The target is a helix-turn-helix domain-containing protein from Alcaligenes (the sequence may be one domain of it).

Target sequence: MFTFGQRLKEERERIGLSQADFGALAGVSKVSQINYEKDVRSPDAKYLCALHENKIDTCYLLSGIRAANGPTIADELAGLSDAWEAVDWALAEAKKTLPPEKKRKAAEALYMAVKHGEGEAKPLARLMSKAA

Starting antibody Fv, with heavy chain VH and light chain VL, each numbered sequentially: VH: EVQLQESGPSLVKPSQTLSLTCSVTGDPSSSDLWSWIRKFPGNKLEYMGYIYKSGNTYYHPSLKSRISITRDTSKNQHYLQLSSVTTEDTATYYCANENFDYWGEGTLVTVSA VL: DIVLTQSPATLSVTPGDSVSLSCRASQSVYRELHWYQQKSHESPRLLIKYATELMSGIPSRFSGSGSGTDFTLSINSVETEDFGMYFCQQLTLLPLTFGGGTKLEIK

Modelled complex:
């Protein structure tokens, strides 16, 4: 796993700025920028806020997860829609019905389970219908 | 090893532009960044700004509206321009390399009517 | 801006005395502090980089210590050539800043 300093260097080089110029975006000297990239010491929140204001991916710097790898609104809508469809499918297979409110709660629970890697929508929905 | 030398007029009238040259000899490729510093009467030192080899500059916020640092890489020279000077700009002006281990001899600039 | 406060403003000593000059920063500069000597009609001379690293050609009677906000330049057995101004400089935040200086003079 890359360290904070390694991710910082990677982002700076991807943008094509020198250590002096990148550091100046956040009001720090070249010396400070070098020390951050070598993990000699950590920057403060003021530095990170300045990078964010200059459109640097601070989420990636802090977490190692790039914002572009996160789900889009379209992906989240598709996932929730699949969960609703799977609940309806499982209810029809079991010849059961649920009031709208309970169906919503079941779809939300199923969406979260799939999102957390606990299984796929239809198999989990079938399992949930058996427990009920 | 690098040598630096400031040059330019020693007397400038108020409201004019102060223009100085820093000439670099020896091994100018040993530094990527060149700084301007001035020393006021009373021994107060002020960092004015730098020019990086890319041409990018940094300026002290209090000077940003009046200062320009430029270069001519073919001559190994860096230039300081400070516009709209007042008597408060009277100082000895220095250029230095990025590690501050080499400084020019300094040039006194007096701003007086 | 990081303010560097040097004390005392003036230090009068006899050659052979040992002295300590103080530099205090308004916030941590870690070890990113330089010390300079400036004699009359000369440019600043870098003595110590990064708080403790003695520059080549500087006599061993000079030493630096400290980190964070409190820094000291020490001269063991001051010699007549040591009289002049001493400045500290922080290299952590832009703009880089200097202390107000300590004048070391003969008593």

Every structure and every binding outcome described here was computed, and none was measured.

## Trial 1: VL L93F

The parent was the starting design. VL L93, in CDR-L3, packed against target V28, a nonpolar residue in a loop. The replacement put phenylalanine there.

VL L93F vs. the parent: predicted stronger, so it became the new parent. F93 still packed on V28. Elsewhere, VH D32 gained a salt bridge with target K30, while VL L91 lost its packing on target V31. A likely reason for the gain is that the larger aromatic ring offers V28 more nonpolar surface.

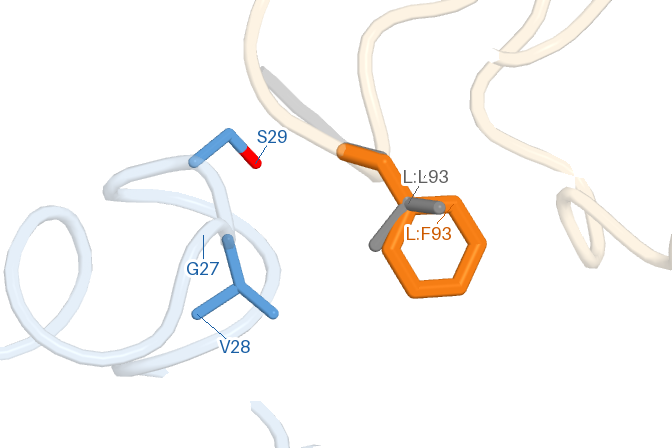
VL L93F beside target G27, V28 and S29, with the old side chain in gray, the new one in orange and the target's residues in blue. These views use one predicted model apiece and draw its polar contacts as dashes; only those that persist from model to model count as bonds in the text.

## Trial 2: VL L94I

VL L94, the next residue in CDR-L3, packed on target A24, G27, V28 and S29, and its backbone hydrogen-bonded to the backbone of G27. The replacement was isoleucine, equally nonpolar and of similar size.

What was modeled here was a small change of shape, and it appeared to impair binding to the target severely. The parent was kept. I94 showed the same contacts as L94, so the contact list does not explain the loss. Isoleucine branches closer to the backbone, and perhaps that shape fits this spot less well.

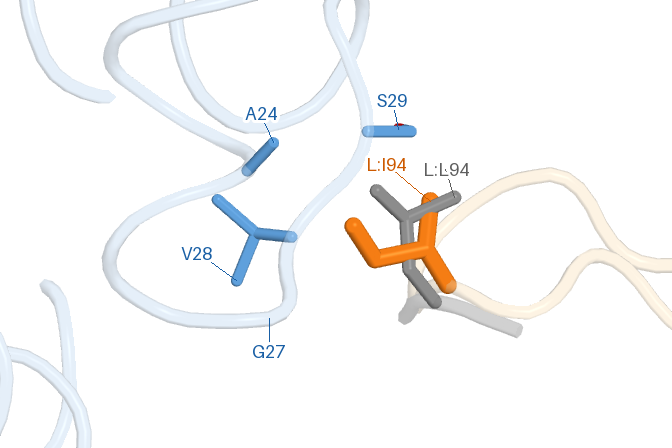
VL L94I beside target A24, G27, V28 and S29.

## Trial 3: VL E32D/T92S

VL E32, in CDR-L1, packed on target V31, hydrogen-bonded to N35 and formed a salt bridge with R41. VL T92, in CDR-L3, hydrogen-bonded through its backbone to S29 and S32. Both replacements were conservative: a shorter acid, and a smaller hydroxyl residue.

Binding-wise, the E32D/T92S variant was predicted to be improved, and it became the parent. D32 kept only the salt bridge with R41, while S92 kept all the backbone hydrogen bonds. The design therefore scored better with fewer contacts at position 32. The contacts do not say why, and the pair cannot be split into separate contributions.

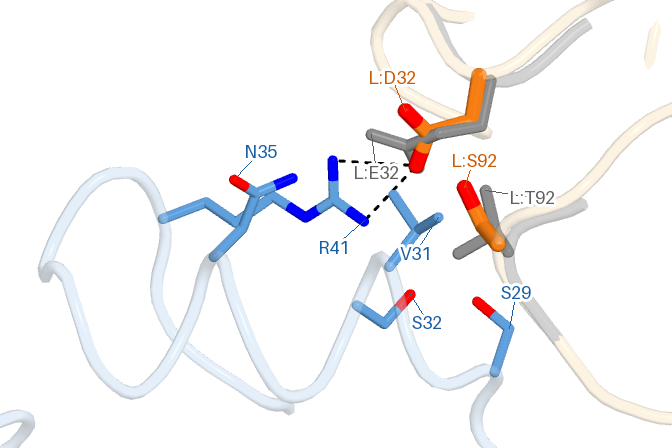
VL E32D and T92S beside target S29, V31, S32, N35 and R41.

## Trial 4: VL Y30L/L91D

VL Y30, in CDR-L1, packed on target R41. VL L91, in CDR-L3, gave a backbone hydrogen bond to S29. The replacements were leucine at 30 and aspartate at 91.

Under Y30L/L91D, binding to the target was predicted to be far worse, and the parent stood. L30 still packed on R41, and D91 kept the bond to S29 while also packing on V31. The salt bridge between VH D32 and target K30 disappeared. One plausible factor is that D91 sets a charged group against nonpolar V31, though Y30L may share the blame.

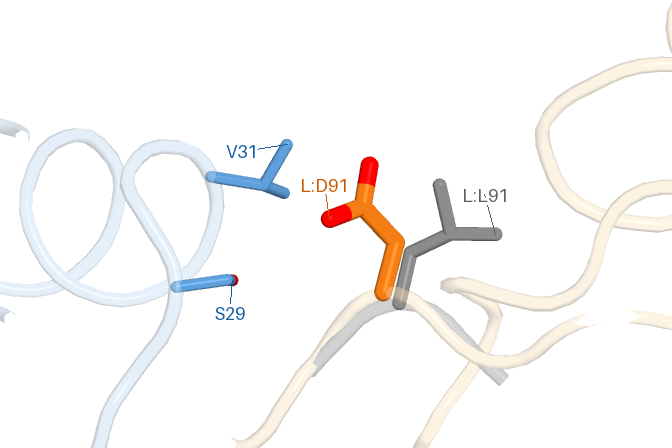
VL L91D beside target S29 and V31.

## Trial 5: VH E98D/VL D32E

VH E98, in CDR-H3, formed a salt bridge with target K30, and VL D32 formed one with R41. The two replacements exchanged acid for acid, shortening the first side chain and lengthening the second.

Following E98D/D32E, the target was expected to be bound far worse than by the parent, which was retained. Yet D98 held its salt bridge with K30, and E32 regained its contacts with V31 and N35 as well as R41. The one listed loss was a hydrogen bond from VH S54 to target D21. That seems too little to account for so large a drop, and neither replacement can be singled out.

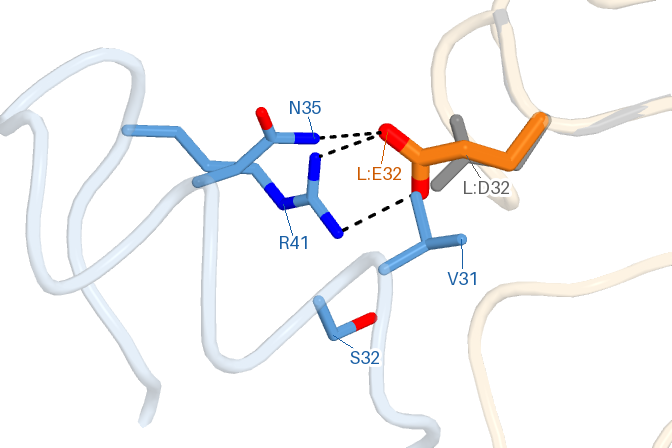
VL D32E beside target V31, S32, N35 and R41.

## Trial 6: VL D32Y/L94T

This trial returned to two positions already examined: D32, paired with target R41, and L94, packed on A24, G27, V28 and S29. Tyrosine went in at 32 and threonine at 94.

D32Y/L94T vs. the parent: predicted much weaker, and not carried forward. The model gave no reliable placement for this variant, so there are no new contacts to interpret. Threonine is smaller and more polar than leucine, which probably suits the nonpolar surface of A24 and V28 less well; the tyrosine also removes a negative charge facing R41.

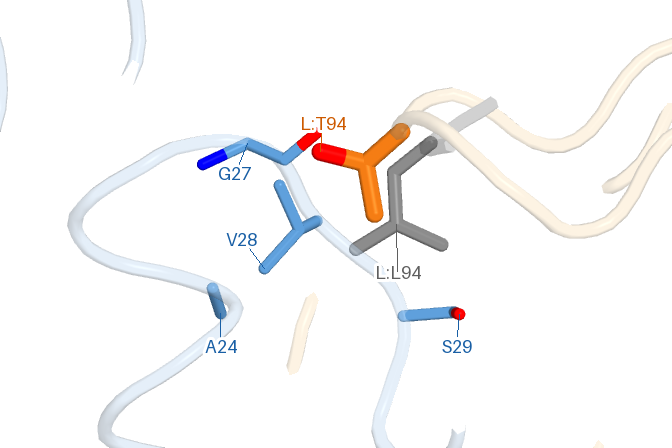
VL L94T beside target A24, G27, V28 and S29.

## Trial 7: VL D32G/L91G

Here both D32, with its salt bridge to R41, and L91, with its backbone hydrogen bond to S29, were replaced by glycine.

What was modeled was the removal of two side chains, and it appeared to impair binding to the target greatly. The parent remained in place. The binder settled in a different pose, where the backbone of G32 hydrogen-bonded to the backbone of target I15 and G91 only grazed R14. Glycine cannot supply the charge that had paired with R41, which may have helped to release the original pose.

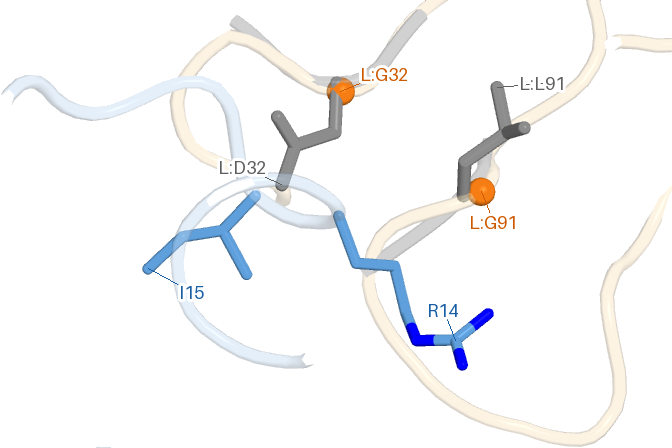
VL D32G and L91G beside target R14 and I15, with the old binder laid onto the new pose.

## Trial 8: VL Y30H/S92L

VL Y30 packed on target R41, and S92 made backbone hydrogen bonds to S29 and S32. The replacements were histidine at 30 and leucine at 92.

Binding-wise, the Y30H/S92L variant was predicted to be badly impaired, and the parent was unchanged. No trustworthy pose emerged. Leucine is bulkier than serine and nonpolar, so it may crowd a place where the chain runs close to the target, but the effect of Y30H cannot be separated out.

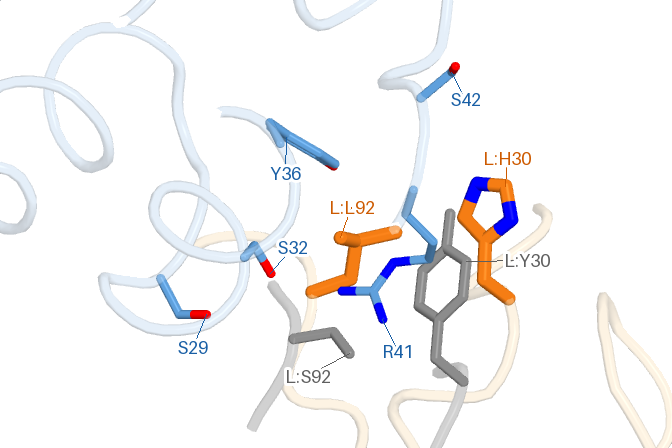
VL Y30H and S92L beside target S29, S32, Y36, R41 and S42.

## Trial 9: VL D32S/Y50L

D32 again held the salt bridge with R41. VL Y50, in CDR-L2, packed on target V31. Serine replaced the first and leucine the second.

Under D32S/Y50L, binding to the target was predicted to be far worse, and the design was set aside. Its pose was too uncertain to yield contacts. Serine is polar but uncharged, so it cannot form a salt bridge with R41; that is a likely part of the loss, with Y50L a possible contributor.

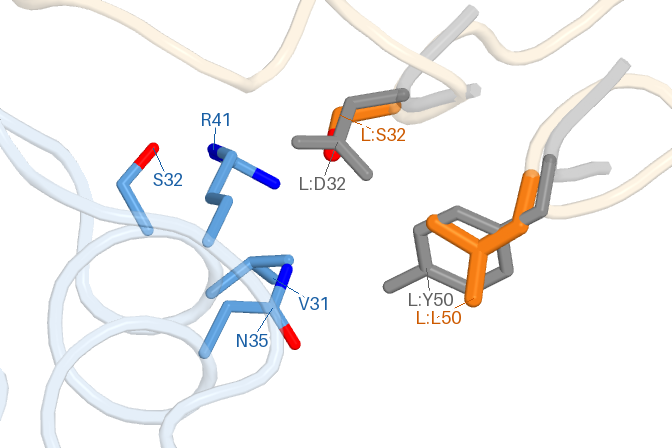
VL D32S and Y50L beside target V31, S32, N35 and R41.

## Trial 10: VH E98D/VL S92G

E98D returned, again at the salt bridge with target K30, this time alongside glycine at VL 92, where serine's backbone bonded to S29 and S32.

Following E98D/S92G, the target was expected to be bound far worse than by the parent, which stayed in use. Every listed contact at both positions survived, so the contacts leave the result unexplained. E98D has now appeared in two poor pairs, which raises suspicion without proving anything.

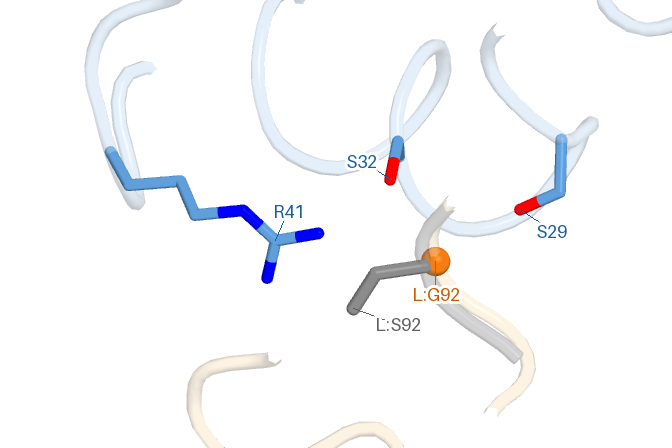
VL S92G beside target S29, S32 and R41.

## Trial 11: VH D32E/Y52S

VH D32, in CDR-H1, formed a salt bridge with target K30. VH Y52, in CDR-H2, packed on S18 and A20. The replacements were a longer acid and a much smaller polar residue.

D32E/Y52S vs. the parent: predicted stronger, and adopted as the new parent. E32 kept the salt bridge and added a hydrogen bond to S18. S52 came only marginally near D21, while VH L33 now packed on A20. The longer acid's extra reach may have helped, but the two replacements were not tested apart.

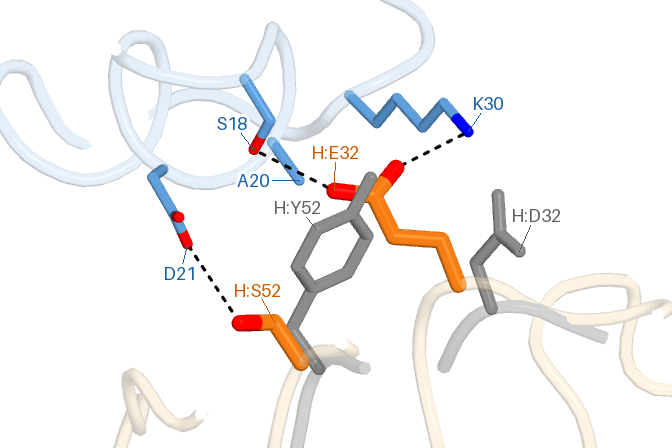
VH D32E and Y52S beside target S18, A20, D21 and K30.

## Trial 12: VL Y30R/S92L

Leucine at VL 92 was tried again, now with arginine in place of Y30, the residue packed on target R41.

What was modeled placed a positive side chain near a positive target residue, and it appeared to impair binding to the target strongly. The parent was not replaced. Once more the model found no dependable pose. Repulsion between R30 and R41 is a reasonable suspicion, although S92L was also present in the poor pair of trial 8.

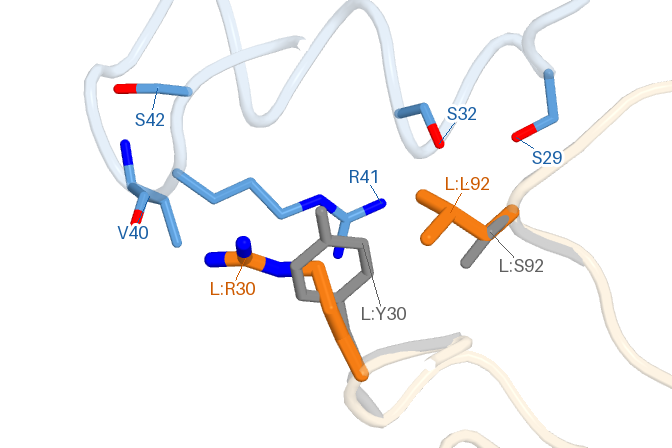
VL Y30R and S92L beside target S29, S32, V40, R41 and S42, with the variant laid onto the earlier design's pose.

## Trial 13: VH E32L

VH E32 bonded to target S18 and K30. Leucine replaced it, alone.

Binding-wise, the E32L variant was predicted to be severely impaired, and the parent held. L32 made only slight contact with K30, and a new hydrogen bond from VH Y50 to D21 did not make up for the change. Leucine has no charge to offer the lysine, which probably explains much of the loss.

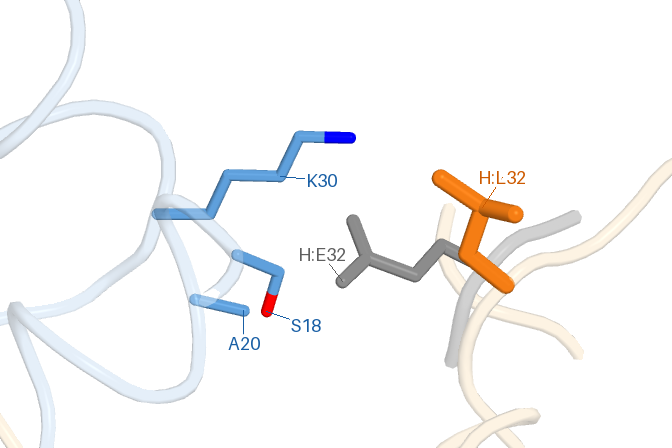
VH E32L beside target S18, A20 and K30.

## Trial 14: VH S54N/VL L96I

VH S54, in CDR-H2, hydrogen-bonded to target D21. VL L96, in CDR-L3, lay at the margin, hardly touching S29. Asparagine and isoleucine replaced them.

Under S54N/L96I, binding to the target was predicted to be about the same, so the parent was kept. N54 came only loosely near S18 and D21, and I96 had no steady contact. Both changes were modest in chemistry, and the contacts lost were few.

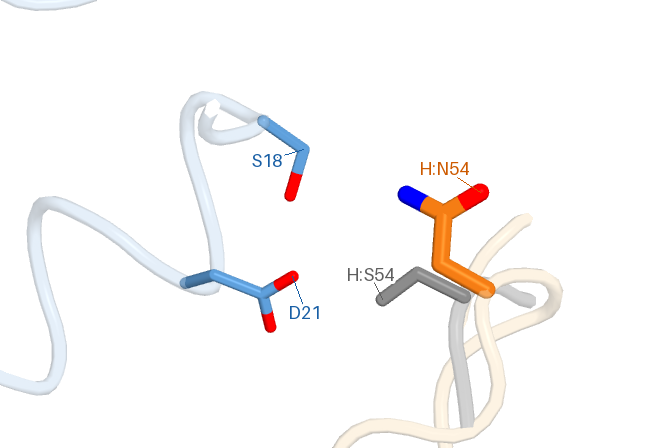
VH S54N beside target S18 and D21.

## The final design

The best design was the parent set in trial 11, carrying VL L93F, E32D and T92S with VH D32E and Y52S. It was predicted to bind far better than the starting design, with a confidently modeled interface.

Final design: VH: EVQLQESGPSLVKPSQTLSLTCSVTGDPSSSELWSWIRKFPGNKLEYMGYISKSGNTYYHPSLKSRISITRDTSKNQHYLQLSSVTTEDTATYYCANENFDYWGEGTLVTVSA VL: DIVLTQSPATLSVTPGDSVSLSCRASQSVYRDLHWYQQKSHESPRLLIKYATELMSGIPSRFSGSGSGTDFTLSINSVETEDFGMYFCQQLSFLPLTFGGGTKLEIK

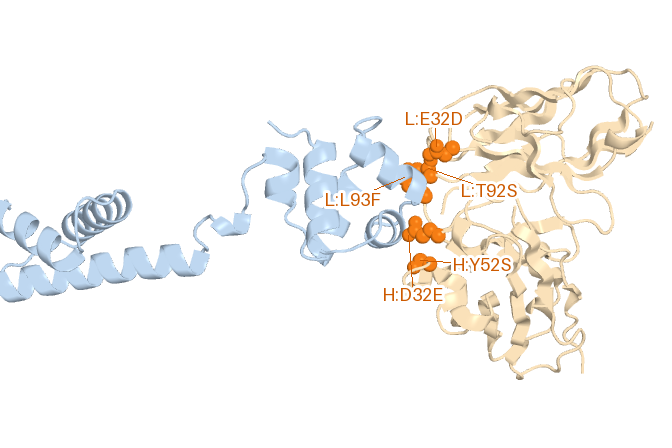
The whole final complex, with the target in pale blue, the binder in pale orange and the side chains that differ from the start as orange spheres.

## What this target wants from a binder

The predictions favor acids facing the target's positive residues. At VH 32, glutamate serves K30 and S18, and leucine alone was costly. VH E98 also pairs with K30, and even aspartate there appeared only in poor pairs. At VL 32, aspartate suits R41; tyrosine, glycine and serine all failed, though always with partners.

VL CDR-L3 calls for close nonpolar packing: phenylalanine at 93 against V28, and leucine, not isoleucine, at 94 against A24, G27, V28 and S29. At 92, a small hydroxyl residue is favored, since leucine and glycine occurred only in poor pairs. Leucine at 91 is best kept, as aspartate and glycine fared badly in combination.

Tyrosine at VL 30 and VL 50, against R41 and V31, also looks worth keeping, though its replacements were never tested alone. Near D21, VH S54 and N56 supply polar contacts; position 54 seems tolerant, and 56 was never varied. Above all, avoid removing the acids, and do not rely on preserved contacts alone, because several designs kept theirs and were still predicted to be far worse.